Fitting a helical minibinder to a mitomycin resistance protein

How can a small helical protein cover a surface that mixes aromatic rings, short loops and charged side chains? This site on a bacterial mitomycin resistance protein presents all three. Covering nonpolar atoms releases water, which is usually favorable, but covering a charge is costly unless a partner replaces the water it loses.

Target sequence: MQLANVGPATAGDLLLLGIRSLSELRGRDAFELYDALCRKTRERHDPCVIDVFLALVDHANGAPERPWWTYTAERKRLTARRAAGKPRR

Starting binder, 79 residues: SSPAEVIAELERGFDAVAESVQKDEDLRGVHRRGRDWLASLAAAAASGDPANAVSPRELRALREMLDHMQEQIKKLRQQ

Computed backbone of the complex, before any changes:
Amino acid sequence: MQLANVGPATAGDLLLLGIRSLSELRGRDAFELYDALCRKTRERHDPCVIDVFLALVDHANGAPERPWWTYTAERKRLTARRAAGKPRR
Amino acid sequence: SSPAEVIAELERGFDAVAESVQKDEDLRGVHRRGRDWLASLAAAAASGDPANAVSPRELRALREMLDHMQEQIKKLRQQ
């Protein structure tokens, strides 16, 4: 995968998740991918990892490729929406 | 400029912004990820293996990351 948004760290994260191509990200949820990564590695990762997944999923769903750091505002809006939902136990 | 020279220039740029990005969680993330990528490219360039040739696309991506951080730091200082 030769994408501007995929450096060595992202390539490694995708491999840990069993994802080997952009098409496998179609229809996936960036926050679910982030949660899966955190579970797999047993640690919390930098929030910008969510931005990377947002960018990759958006591209996989047909949008033009955009640098992942342009997704930070969207991540913050989505995070606020998730926090406004029902509490989880 | 050779890939090694571009990498060295980018390393200096990332060093120059290192302190300024610490106060912003998002910029800290960009900086850390870009630094790790740059280290990988530096290792590839030093190996001398043509199969590990450093891609101009990767260097452009890192330059865009640096430009982004510099632009955001400038905006934060104008507040």

Every structure here comes from a model, and every effect on binding is a prediction from scoring those structures, with nothing measured.

The binder faces the target with its second and third helices. Each variant mutates the reference, meaning the best binder so far, and is compared with it.

The first variant, A51D, ranks about level with the starting design. This binder loop position makes no steady target contact as either alanine or aspartate, so the new charge has no evident partner. The mutation is not kept.

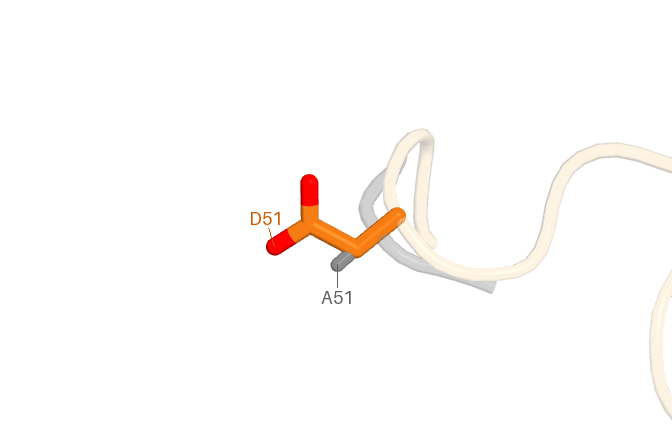
A51D has no target residue near enough to draw; close-ups show old side chains in gray, new ones in orange and target residues in blue. These views use one predicted model apiece and draw its polar contacts as dashes; the discussion ignores those that don't recur across predictions.

Combining D26G, R33E and R57Q is strongly disfavored by the calculation. In the reference, binder Asp26 forms salt bridges with target Arg75 and Lys76, while binder Arg33 hydrogen-bonds to target Thr10 and lies against Cys48 and Trp68. Binder Arg57 only grazes the target. Deleting one charge and reversing another could both matter, but the variant has no reliable modelled placement, and the blame cannot be divided.

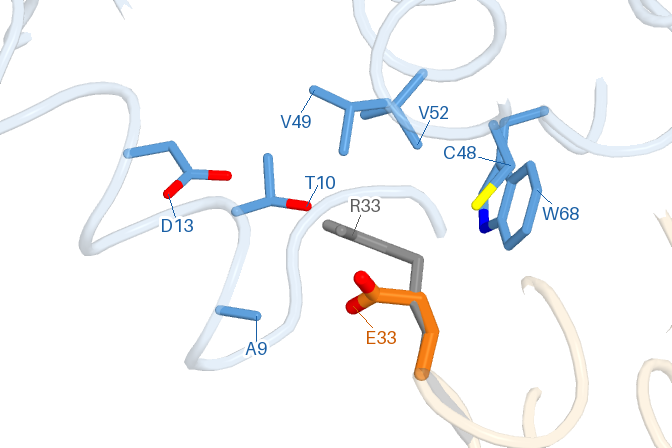
R33E, laid onto the earlier design's pose, with target Thr10, Asp13, Cys48 and Trp68.

With V30M, D36E and R77K, the binder ranks much higher. Val30 touched target Trp68, whereas the longer, flexible methionine reaches both Trp68 and Trp69. Binder Glu36 just brushes target Ala9, and position 77 stays out of contact. Binder Asp26 and Arg33 lose their packing on target Thr72 and Trp68, respectively. Better coverage of the tryptophans is a plausible cause of the gain, though methionine is not tested alone. All three mutations enter the reference.

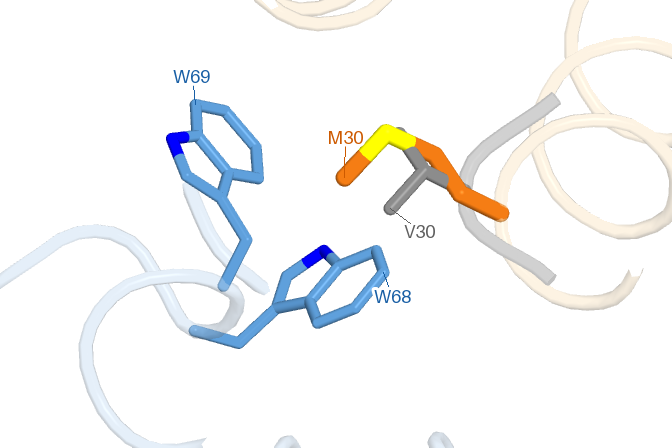
V30M beside target Trp68 and Trp69.

W37V, M65I and H68Y together are expected to hurt badly. Binder Trp37 normally rests on target Gly7 and Pro8, and binder Met65 and His68 rest on target Trp69. Shrinking the first and reshaping the others may disturb both patches, although the model cannot place this variant with confidence.

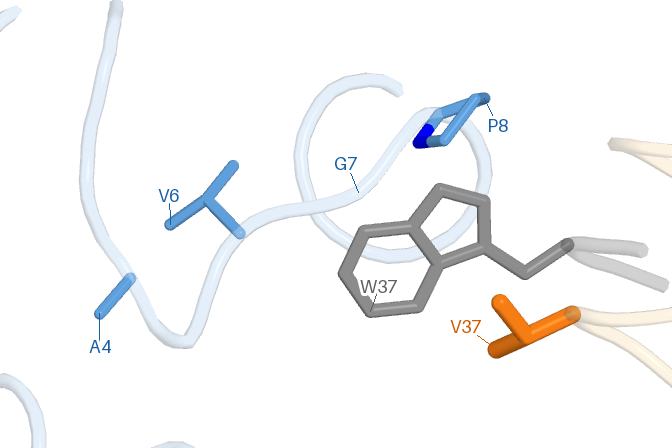
W37V near target Ala4, Val6, Gly7 and Pro8.

A variant carrying E25D, R32V and R57K ranks far lower. The shorter binder Asp25 no longer reaches target Pro47, and Val32 gives up the arginine's packing and salt bridge with target Asp46. Binder Lys57 gains a hydrogen bond to the backbone of target Gln2, apparently too little to offset those losses.

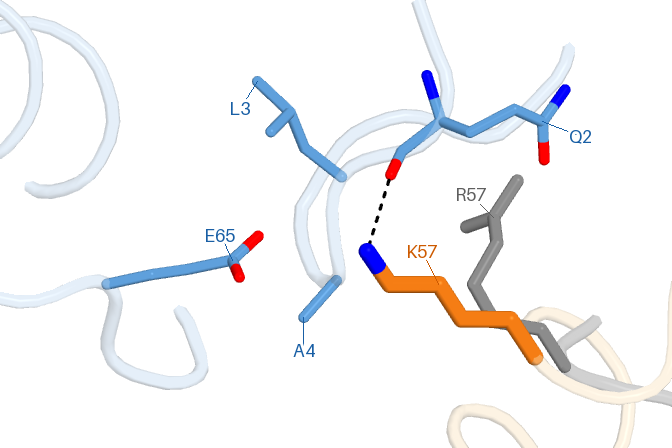
R57K with target Gln2, Leu3, Ala4 and Glu65.

On its own, D26S is heavily disfavored. Serine is polar but neutral, so it cannot replace the aspartate's salt bridges to target Arg75 and Lys76. No dependable pose emerges, suggesting that this pairing helps position the binder.

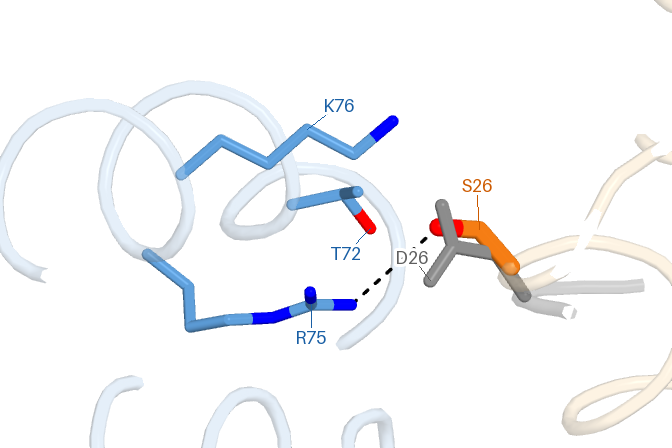
D26S facing target Thr72, Arg75 and Lys76.

Swapping one aromatic for another, W37Y, ranks lower. Tyrosine still lies on target Gly7 and Pro8, and binder Ser40 adds a contact with Pro8, so the contacts alone do not explain the drop. Tryptophan's broader ring system may cover this flat stretch better.

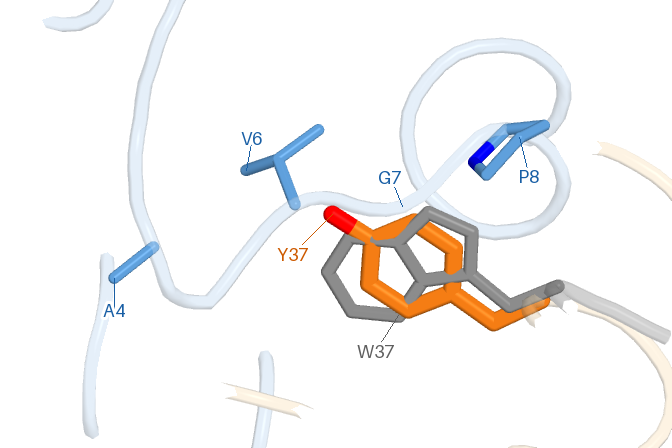
W37Y over target Gly7 and Pro8, with Ala4 and Val6.

The calculation strongly disfavors D26E. Glutamate keeps the charge that pairs with target Arg75 and Lys76, yet the binder's placement becomes uncertain. Its side chain is one carbon longer, which suggests that the position of the carboxylate matters as well as its charge.

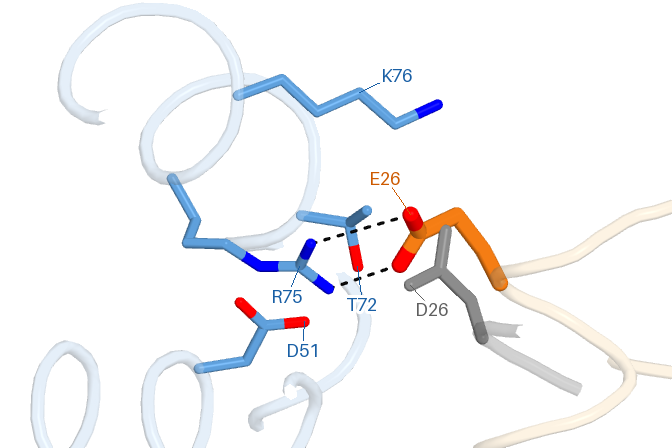
D26E among target Asp51, Thr72, Arg75 and Lys76.

G29L, R32F and R33Y, made together, rank far below the reference. They put bulk where binder Gly29 skims target Asp46 and Cys48, and remove the arginines that bond to target Asp46 and Thr10. Crowding and lost polar pairing are both possible causes, with no trustworthy pose to separate them.

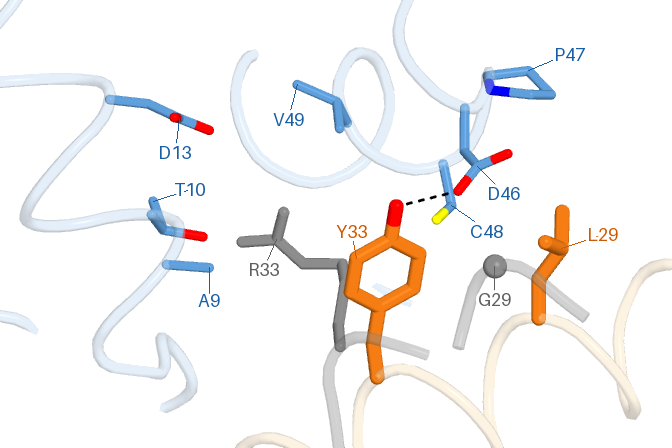
R33Y and G29L near target Thr10, Asp46, Pro47 and Cys48.

The set E25T, G29S and R33Q is expected to hurt considerably. These neutral polar residues replace the binder's contacts with target Pro47, Thr10 and Cys48, and add a side chain at the glycine. The model finds no convincing arrangement, so small, polar substitutions are not automatically gentle.

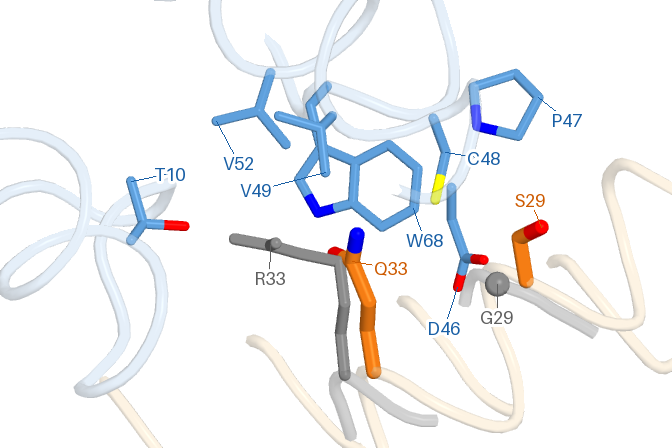
R33Q and G29S with target Thr10, Asp46, Pro47 and Cys48.

Making G29H, M30I and W37F drops the binder far down the ranking. A ring replaces the glycine, a branched side chain replaces the methionine spanning target Trp68 and Trp69, and a smaller aromatic replaces the tryptophan on target Gly7 and Pro8. Any could spoil the fit, and the pose is too uncertain to say which does.

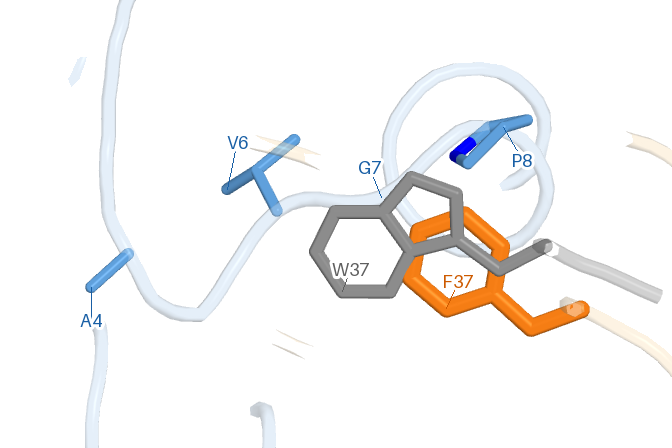
W37F beside target Ala4, Val6, Gly7 and Pro8.

D26L with A61V and H68W is strongly disfavored. Leucine cannot form salt bridges with target Arg75 and Lys76, and the other mutations enlarge binder residues near target Trp69. No reliable complex results. The single substitutions at position 26 make leucine a suspect, without clearing its companions.

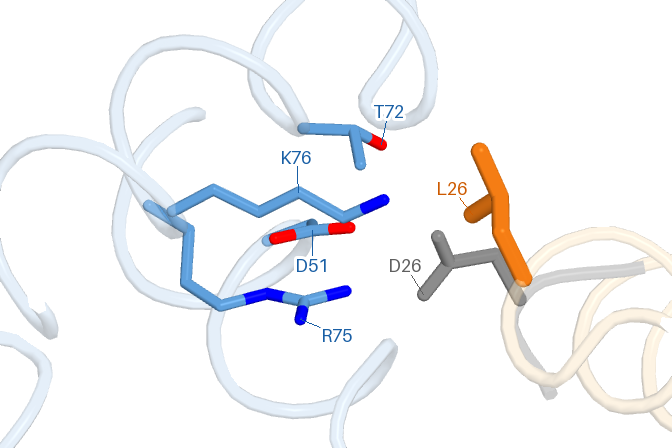
D26L near target Asp51, Thr72, Arg75 and Lys76.

R32L alone is expected to hurt. Binder Arg32 both packs against target Asp46 and complements its charge, while leucine makes no steady contact. A long, positive side chain seems suited to reaching this acidic loop residue.

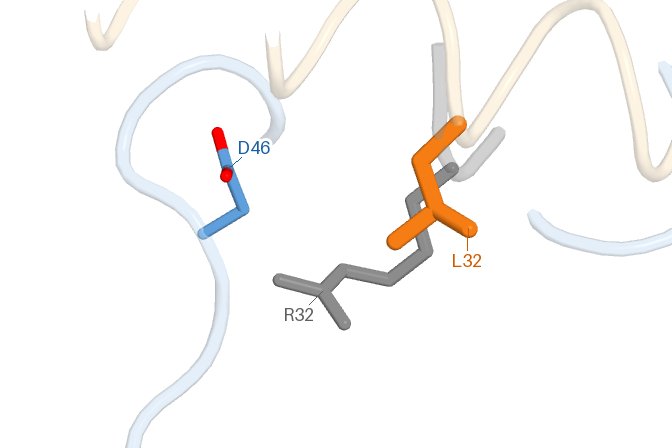
R32L opposite target Asp46.

Tried by itself, A61V is favored by the calculation. Binder Ala61 barely reached target Ala4 and Trp69, whereas valine packs against Ala4, probably filling a small gap with nonpolar atoms. The mutation joins the reference, a reminder that a poorly ranked combination can conceal a useful change.

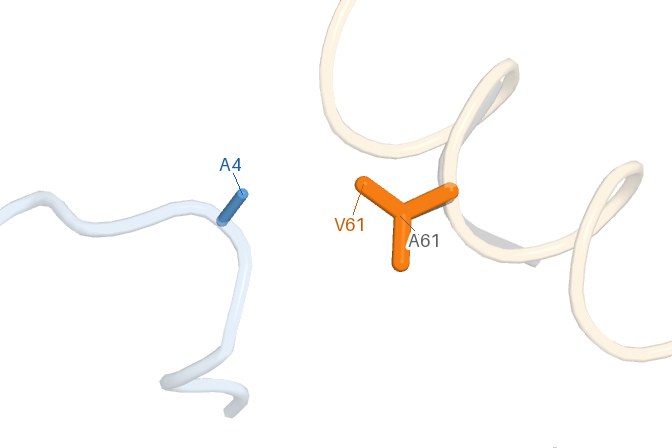
A61V next to target Ala4.

M30K ranks much lower. Lysine retains the packing on target Trp68 and Trp69 and adds a hydrogen bond to target Thr72, while binder Asp26, Arg33 and Ser40 also gain contacts. Those additions do not account for the result. A likely cost is partly burying a positive charge where methionine was neutral.

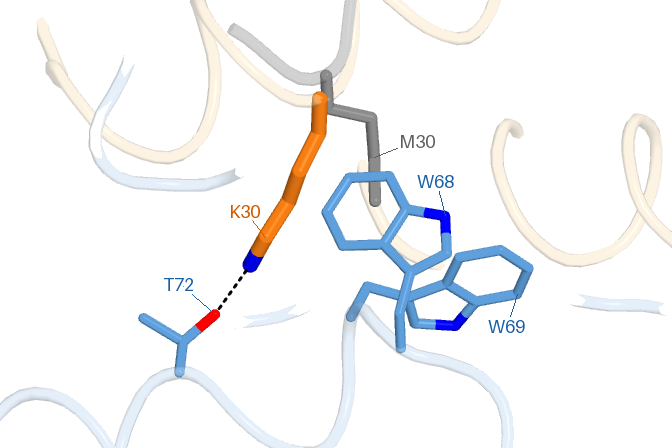
M30K with target Trp68, Trp69 and Thr72.

The charge reversal D26K is expected to hurt severely. A positive side chain replaces the partner of target Arg75 and Lys76, presumably turning attraction into repulsion. As with serine and glutamate here, the model cannot settle on a pose.

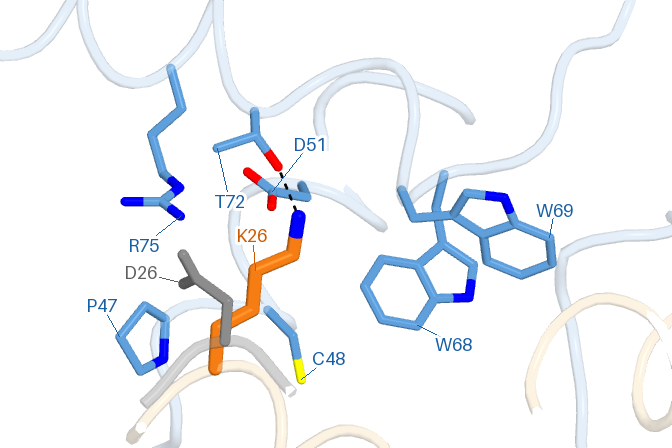
D26K among target residues including Asp51, Trp68, Thr72 and Arg75.

R33L is expected to help. In the current reference, binder Arg33 hydrogen-bonds to target Thr10 and forms a salt bridge with Asp13. Leucine trades these for packing on target Cys48 and Trp68. Binder Trp37 also extends its contact to target Asn5 and Val6, and binder Val61 shifts from target Ala4 to Trp69. Compact nonpolar packing appears to be worth more here than the polar bonds, and Leu33 is carried forward.

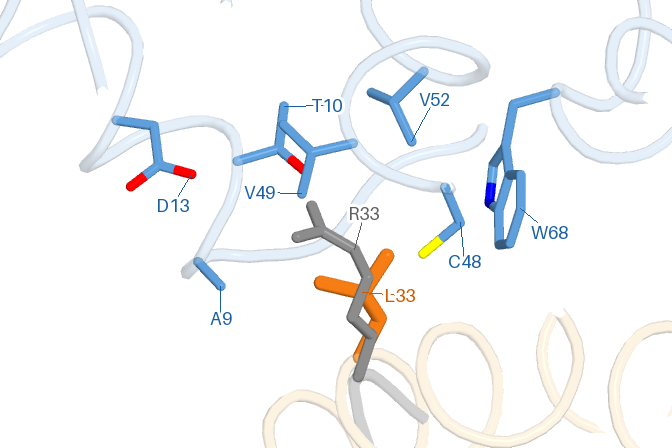
R33L among target Thr10, Asp13, Cys48, Val49 and Trp68.

Together, S2D, G29A and H68L rank far lower. Binder Ser2 has no steady target contact, which directs suspicion toward the methyl added near target Asp46 and Cys48, or the histidine removed from target Trp69. With no confident placement, neither can be singled out.

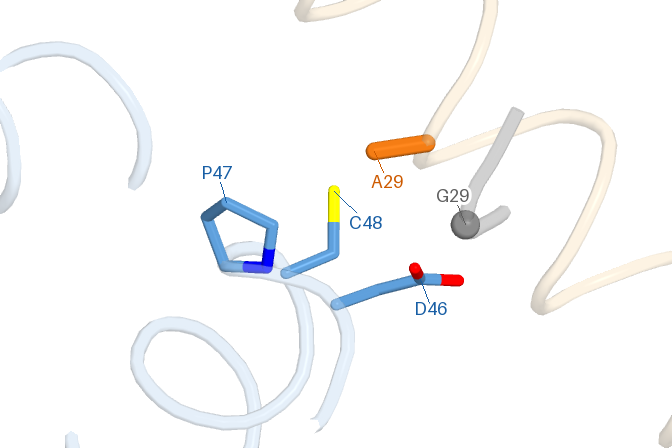
G29A near target Asp46, Pro47 and Cys48.

As a single mutation, G29L is strongly disfavored. Leucine does pack on target Asp46, but binder Glu25 loses target Pro47, and binder Asp26 loses its salt bridge to target Arg75. The extra bulk probably props the helix away from the surface. Glycine is usually a poor helix former, but here it seems to permit a close approach.

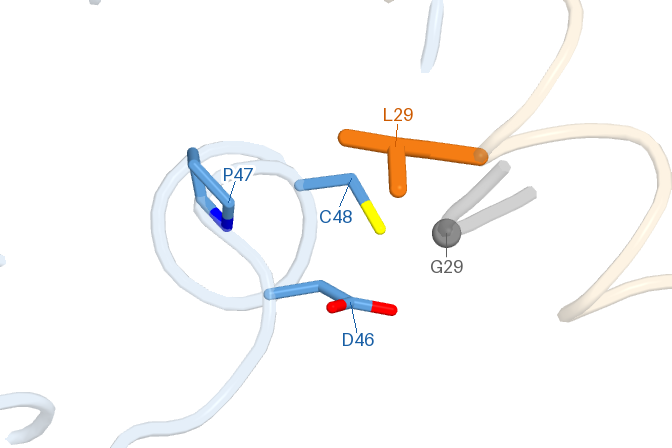
G29L against target Asp46, with Pro47 and Cys48.

The best design carries V30M, R33L, D36E, A61V and R77K. It ranks far above the start, and its predicted interface is confident.

Final binder: SSPAEVIAELERGFDAVAESVQKDEDLRGMHRLGREWLASLAAAAASGDPANAVSPRELRVLREMLDHMQEQIKKLKQQ

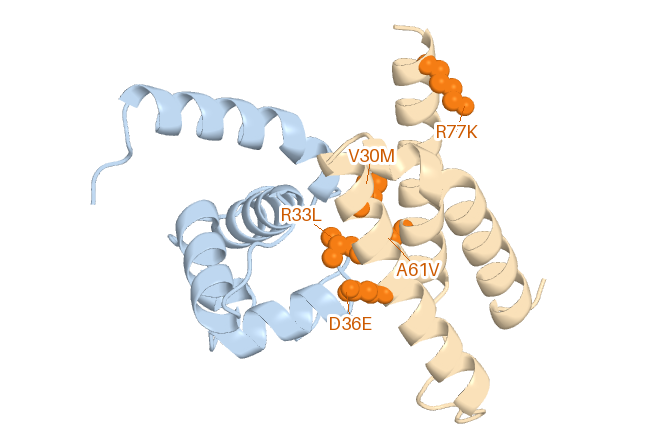
The final complex, with the target in pale blue, the binder in pale orange and side chains that differ from the start as orange spheres.

For this target, the predictions favor nonpolar coverage of its paired tryptophans. Binder Met30 spans Trp68 and Trp69, Leu33 packs on Cys48 and Trp68, and Val61 joins Glu64, Met65 and His68 around Trp69. Binder position 37 does best with a broad tryptophan over the target's Asn5 to Pro8 stretch.

Around that packing, the predictions favor well-placed charges: binder Asp26 for target Arg75 and Lys76, and binder Arg32 for target Asp46. The final model also pairs binder Glu25 with target Arg44 and binder Arg57 with target Glu65, although neither binder position is tested alone.

The calculations argue against changing the length or charge of Asp26, adding bulk at Gly29, putting lysine at position 30, stripping the charge from Arg32 or shrinking Trp37. An added contact is favored only when the side chain also suits the space and chemistry around it.